# Substitutions in a minibinder against a bacterial HicB-like antitoxin

The target is a bacterial HicB-like antitoxin domain-containing protein.

Target sequence: MISSHHEYRGYVFTIEYVTEDPAFVVEFSDFPNIVTSGTTLSEAFQNACEALDLHLESLQKLRKRLPKPKHSLVVHTV

Starting binder sequence: MSEVVRRFTIEVEGERFEVEELAYYGDDGRVRVYVFEVASPDIPATIVAPRRARLREVRRLIRFVLRRARQ

This is the structural model for those sequences.
Amino acid sequence: MISSHHEYRGYVFTIEYVTEDPAFVVEFSDFPNIVTSGTTLSEAFQNACEALDLHLESLQKLRKRLPKPKHSLVVHTV
Amino acid sequence: MSEVVRRFTIEVEGERFEVEELAYYGDDGRVRVYVFEVASPDIPATIVAPRRARLREVRRLIRFVLRRARQ
Repeated sequence: MISSHHEYRGYVFTIEYVTEDPAFVVEFSDFPNIVTSGTTLSEAFQNACEALDLHLESLQKLRKRLPKPKHSLVVHTV
Repeated sequence: MSEVVRRFTIEVEGERFEVEELAYYGDDGRVRVYVFEVASPDIPATIVAPRRARLREVRRLIRFVLRRARQ
């Protein structure tokens, strides 16, 4: 129904309100396999920031682009 | 660092998905987030939950991803 675009640390994510099971669901444009949600818009935003922080810390710790396994959802490690 | 805390199957809209639940620890040694890896060649998904997620929440997110992939 309604969705909005947000930005954190230069990365865009969308928060979509899902009326069927009321929740705000988050998707990341640059990381399409990562999802999170919240029961309020504020909670969903906070969870999005935490998920992104976790992912970026993982990449920084590896210092490199990761090999991207096809179809596998490699755990975005801290 | 992370560790696997559970492996389980979950049914969403008549389909079964194998899920691996991981706990990621922060610098203080407490769980920072839980991550649920869904092992499916059709709809790969990583679900991040900054607190202990109920199975209802995991099922909801799998349902969301499944419907998005099929539209």

All structures and outcomes here are computed predictions, untested by experiment.

## Mutant 1: p.Ile10Leu

Problem: Is the p.Ile10Leu mutant predicted to out-bind the starting design?

Solution: No, it roughly ties. Binder position 10, in the first strand, makes no lasting target contact with either side chain, which probably explains the tie. The starting sequence remains the working design, the best so far.

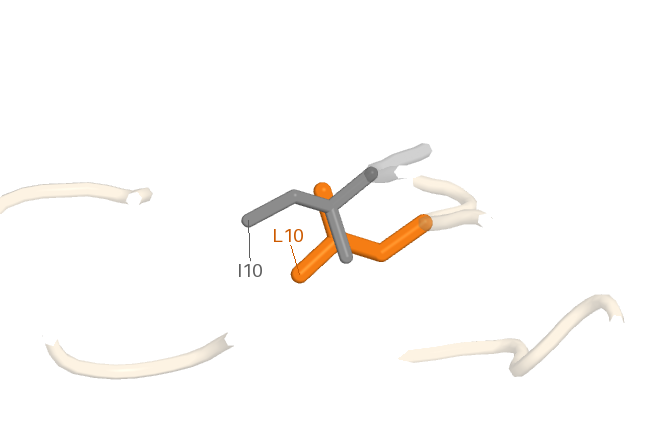
Close-up of p.Ile10Leu, with the old side chain gray and the new one orange; target residues, blue in other close-ups, are too distant to appear. Only one of the repeated predictions is pictured each time, with dashes for its possible hydrogen bonds; the description keeps to bonds found in a majority of the models.

## Mutant 2: p.Pro44Gly

Problem: If we make p.Pro44Gly, do we lose predicted affinity?

Solution: No, we gain it. Proline and glycine alike only graze target Asn33, so contacts do not explain the gain. Removing proline's rigid ring may help the binder's fourth strand settle against the target. Gly44 enters the working design.

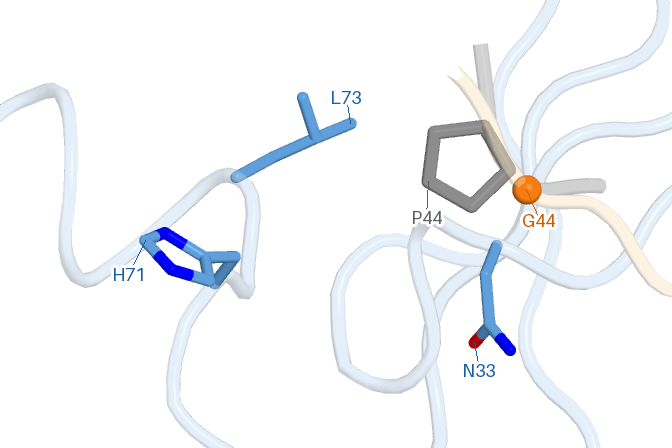
p.Pro44Gly with target Asn33, His71 and Leu73.

## Mutant 3: p.Val48Ile

Problem: Gain, loss or no change in modelled binding from p.Val48Ile?

Solution: Loss. Binder Val48, in the fourth strand, hydrogen-bonds through its backbone to target Val35 and Thr36 and rests against Ala51. Isoleucine keeps all this and also reaches target Ile34 and Leu54. The added contacts offer no explanation for the loss, and valine stays.

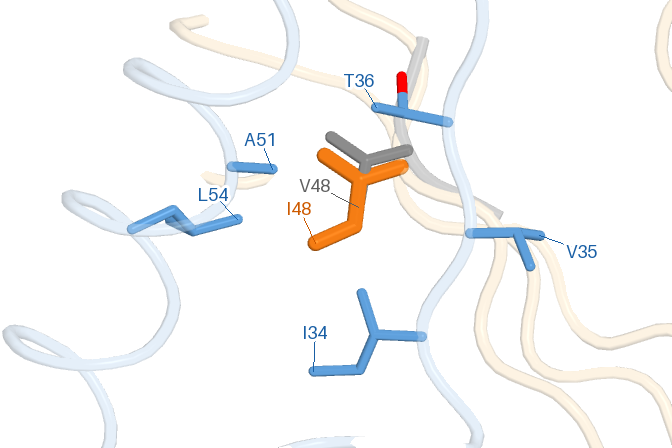
p.Val48Ile with target Ile34, Val35, Thr36, Ala51 and Leu54.

## Mutant 4: p.Val48Thr and p.Val65Phe

Problem: Do p.Val48Thr and p.Val65Phe together leave predicted binding intact?

Solution: No, they impair it severely, and no reliable complex emerges. Threonine brings a hydroxyl to the binder position facing target Ala51, while phenylalanine enlarges a helix residue that lay against target Val35. Misplaced polarity, crowding or both could be responsible. Neither is kept.

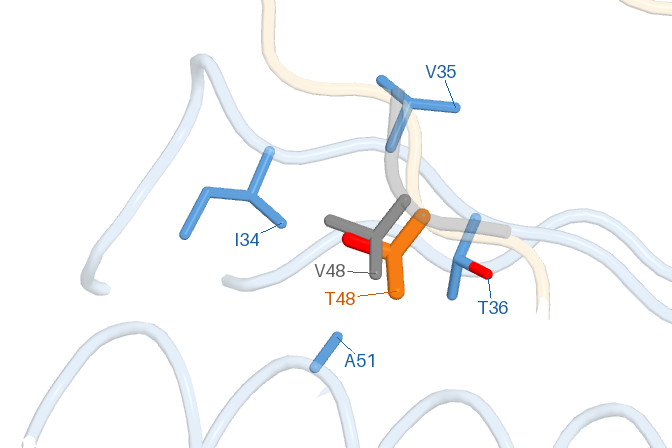
p.Val48Thr with target Ile34, Val35, Thr36 and Ala51.

## Mutant 5: p.Arg68Pro

Problem: Determine whether the p.Arg68Pro mutant retains, exceeds or falls short of the working design's predicted binding.

Solution: It falls far short, and its placement on the target becomes uncertain. Arg68, late in the binder's helix, forms salt bridges with target Glu16 and Glu27. Proline removes that positive charge and may also distort the helix. Arginine stays.

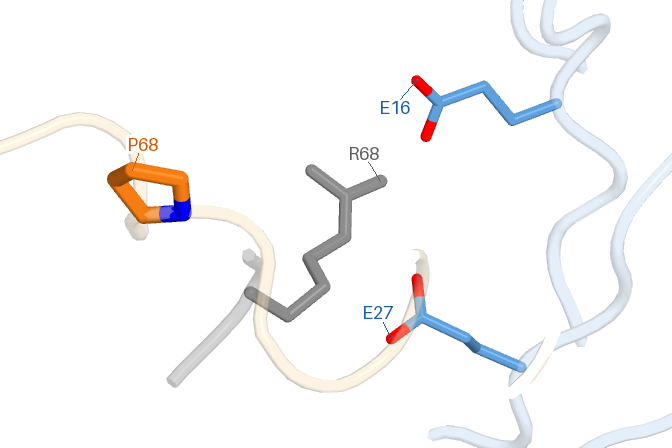
p.Arg68Pro laid onto the earlier design's pose, with target Glu16 and Glu27.

## Mutant 6: p.Phe64Glu

Problem: Can the p.Phe64Glu mutant out-bind the working design in the prediction?

Solution: No, it falls well short, with no dependable binding arrangement. Phe64 extends from the binder's helix onto target Val18, Val25 and Glu27. Glutamate probably forfeits that hydrophobic packing while bringing like charges together. It is discarded.

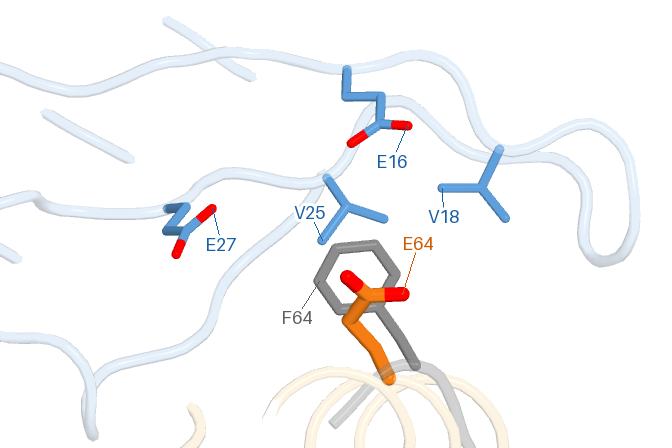
p.Phe64Glu with target Glu16, Val18, Val25 and Glu27.

## Mutant 7: p.Ala45Arg

Problem: If we make p.Ala45Arg, is affinity expected to drop?

Solution: Yes, it falls. Ala45, in the binder's fourth strand, only brushes target Asn33. Arginine also skims Ile34 and Val35, but neighboring binder Thr46 loses its packing against target Ile34. The long side chain may unsettle the strand, and alanine stays.

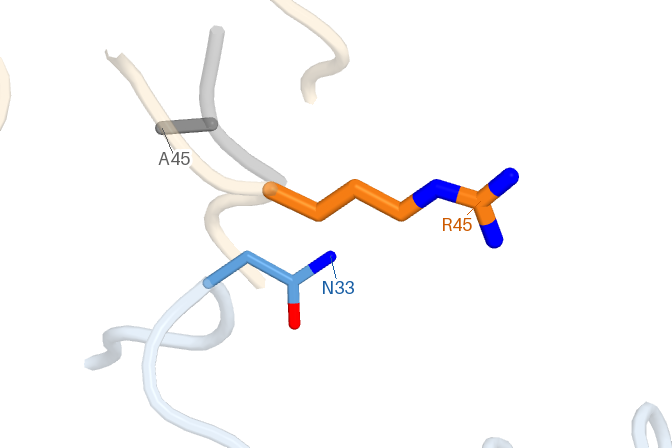
p.Ala45Arg with target Asn33, the old binder laid onto the new pose.

## Mutant 8: p.Phe64Gly

Problem: Gain, loss or no change in predicted binding from p.Phe64Gly?

Solution: A large loss, leaving no trustworthy pose. Glycine has no side chain to cover target Val18 and Val25, and it tends to loosen helices. Since both charged and uncharged replacements fare badly, losing the ring's packing is the likely shared cause. Binder Phe64 stays.

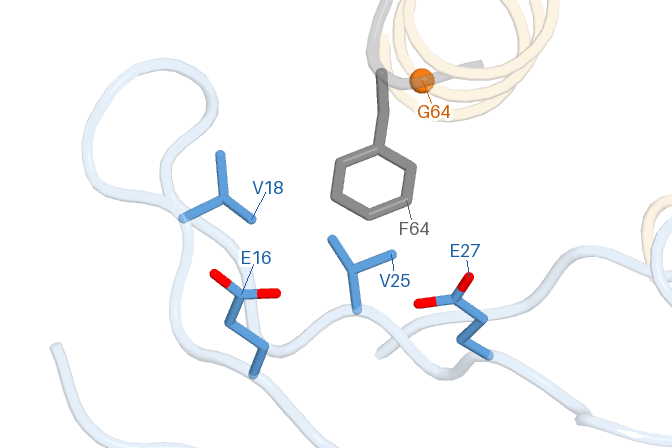
p.Phe64Gly with target Glu16, Val18, Val25 and Glu27.

## Mutant 9: p.Arg32Lys and p.Arg63Asn

Problem: Do p.Arg32Lys and p.Arg63Asn leave modelled binding intact?

Solution: No, they impair it. In the binder's third strand, Arg32 pairs with target Glu50 and Glu57, whereas lysine holds only Glu57. In the helix, Arg63 pairs with target Asp21, whereas asparagine merely grazes Glu20. Binder Arg60 picks up a salt bridge to Asp21, apparently without making up the difference. The substitutions' separate effects are unknown, and both are dropped.

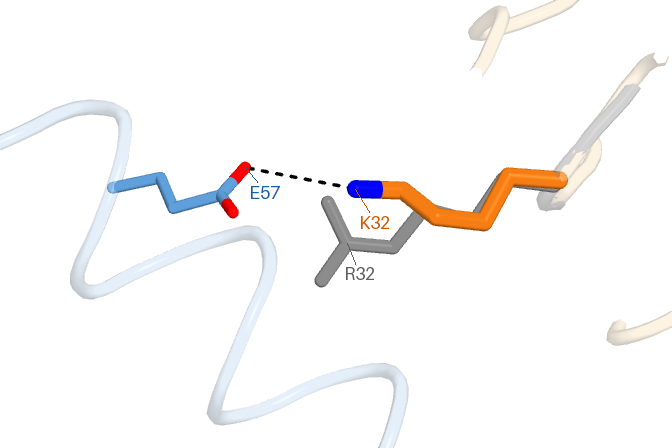
p.Arg32Lys with target Glu57, the old binder laid onto the new pose.

## Mutant 10: p.Tyr24Ala

Problem: Determine whether p.Tyr24Ala retains, exceeds or falls short of the working design's computed binding.

Solution: It falls short. Position 24, in the binder's second strand, contacts target Leu54 with either side chain. A methyl group presumably covers the leucine less fully than tyrosine's ring, so Tyr24 stays.

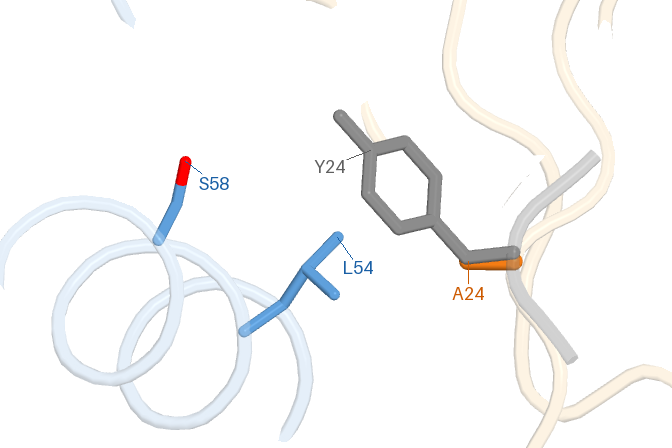
p.Tyr24Ala with target Leu54 and Ser58.

## Mutant 11: p.Arg51Pro

Problem: Is the p.Arg51Pro mutant expected to out-bind the working design?

Solution: Yes, it is. Arg51, in a binder loop, forms a salt bridge with target Glu43, while proline makes no persistent target contact. Contacts cannot account for the gain, though proline may stiffen the loop in a useful shape. Pro51 joins Gly44 in the working design.

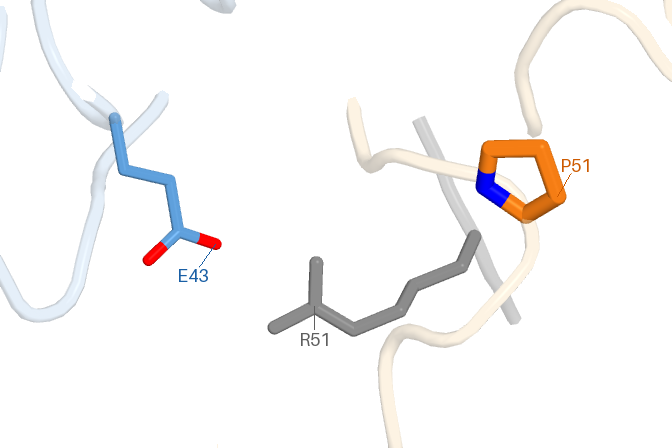
p.Arg51Pro with target Glu43.

## Mutant 12: p.Val48Leu and p.Leu61Ser

Problem: If we make p.Val48Leu and p.Leu61Ser, do we lose predicted affinity?

Solution: Yes, it falls sharply, and no convincing complex forms. Binder Leu61 reaches from the helix to target Val25, Val35, Thr36 and Ser37, a patch that small, polar serine would struggle to cover. Leucine at binder position 48 may also suit the strand less well than valine. Either could be the cause, and neither is kept.

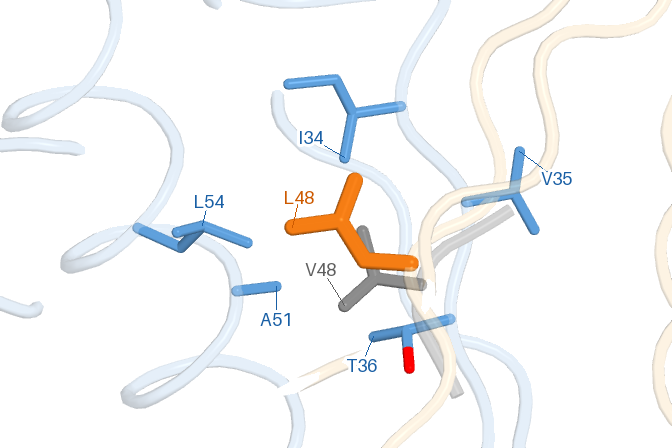
p.Val48Leu with target Ile34, Val35, Thr36, Ala51 and Leu54.

## Mutant 13: p.Ile47Val and p.Arg67Ser

Problem: Gain, loss or no change in computed binding from p.Ile47Val with p.Arg67Ser?

Solution: A large loss, with the binder's position left in doubt. Valine shortens the strand side chain that lay against target Val35, and serine removes the helix charge that paired with target Glu20. The loss may reflect either or both, so the pair is discarded.

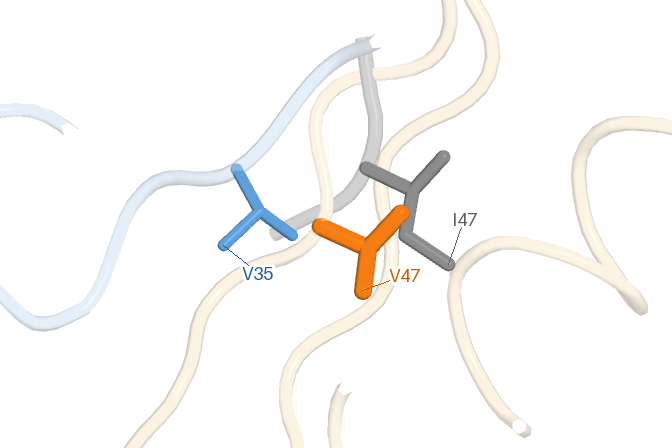
p.Ile47Val with target Val35.

## Mutant 14: p.Tyr24His and p.Thr46Tyr

Problem: Do p.Tyr24His and p.Thr46Tyr leave predicted binding intact?

Solution: No, they impair it greatly. Binder His24 still meets target Leu54. Binder Tyr46 keeps threonine's backbone hydrogen bonds to target Asn33 and Val35, along with its packing on Ile34. These unchanged contacts leave the loss unexplained, although a more polar ring at 24 or extra bulk at 46 might fit poorly. Both are dropped.

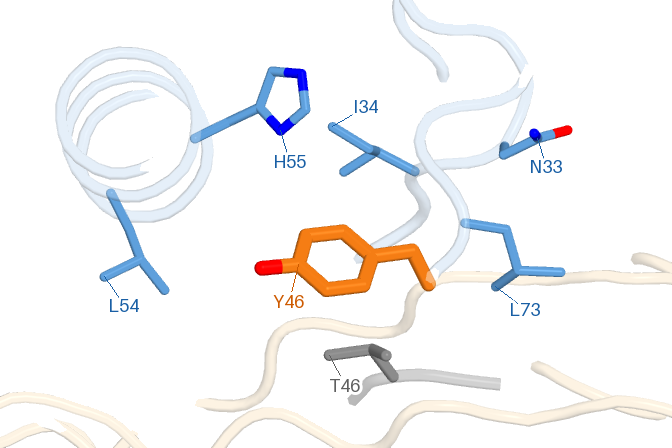
p.Thr46Tyr with target Asn33, Ile34, Leu54, His55 and Leu73.

## Mutant 15: p.Val48Ile and p.Ala49Leu

Problem: Determine whether p.Val48Ile with p.Ala49Leu retains, exceeds or falls short of the working design's predicted binding.

Solution: It exceeds it. Binder Ile48 again keeps valine's contacts and adds target Ile34 and Leu54. Binder Leu49 lightly touches target Thr36 and Ser37, where alanine made no lasting contact, and binder Arg32 now rests against target Leu54.

Fuller packing may explain the gain. However, p.Val48Ile alone lowered predicted binding before Pro51 arrived, and p.Ala49Leu is never tested alone, so neither can take sole credit. Both enter the working design.

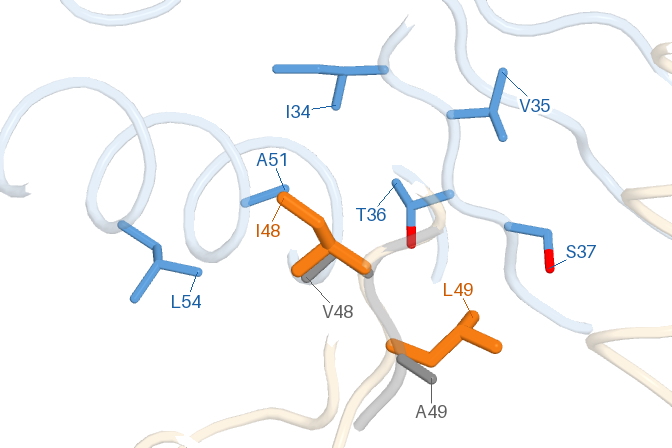
p.Val48Ile and p.Ala49Leu with target Ile34, Val35, Thr36, Ser37, Ala51 and Leu54.

## Mutant 16: p.Ile10Leu

Problem: Can p.Ile10Leu, made in the current working design, out-bind it in the prediction?

Solution: No, it roughly ties. Binder position 10 still has no stable target contact. Elsewhere, binder Arg60 gains packing against target Ala23 and binder Arg67 pairs with target Asp21, to no evident benefit. Isoleucine stays.

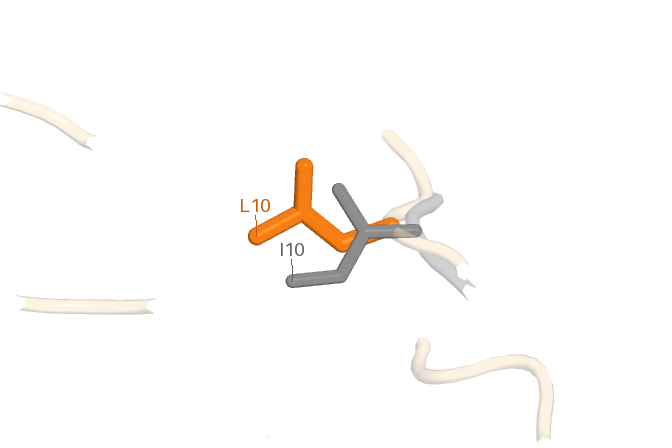
p.Ile10Leu, with no target residue near enough to be drawn.

## The final design

The best design overall carries p.Pro44Gly, p.Val48Ile, p.Ala49Leu and p.Arg51Pro. It is predicted to bind far better than the starting design, with a confidently modelled interface.

Final binder sequence: MSEVVRRFTIEVEGERFEVEELAYYGDDGRVRVYVFEVASPDIGATIILPPRARLREVRRLIRFVLRRARQ

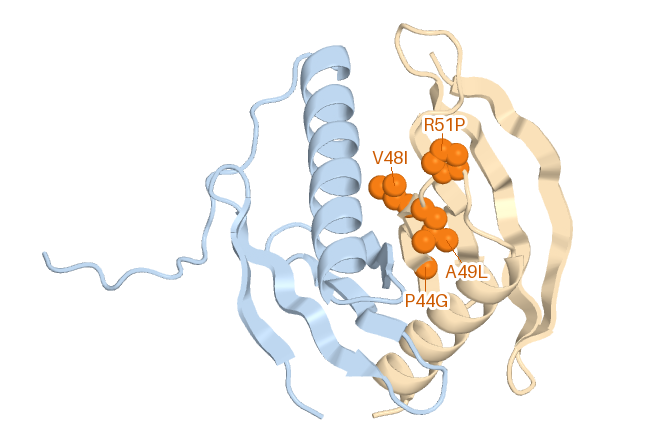
The final complex, with the target pale blue, the binder pale orange and the substituted side chains as orange spheres.

## What this target wants from a binder

The predictions favor a binder strand whose backbone, at positions 46 and 48, hydrogen-bonds to target Asn33, Val35 and Thr36. Its side chains are modest or aliphatic: Thr46 against target Ile34, Ile47 against Val35, and Ile48 against Ile34, Ala51 and Leu54. Ile48 is favored only in the company of binder Leu49 and Pro51, and glycine is preferred to proline at 44.

They also favor hydrophobic cover. Binder Leu61, Phe64 and Val65 lie over target Val18, Val25 and Val35, while binder Tyr24 and Val33 meet target Leu54. Arginines suit the acidic rim, with binder positions 32, 63, 67 and 68 pairing with target Glu57, Asp21, Glu20 and Glu16/Glu27 respectively.

The predictions argue against losing the ring at binder position 64, or placing proline at 68, alanine at 24 or arginine at 45. Shrinking Leu61, removing the charge at 63 or 67, and enlarging 46 or 65 also look risky, though each is seen only alongside another substitution.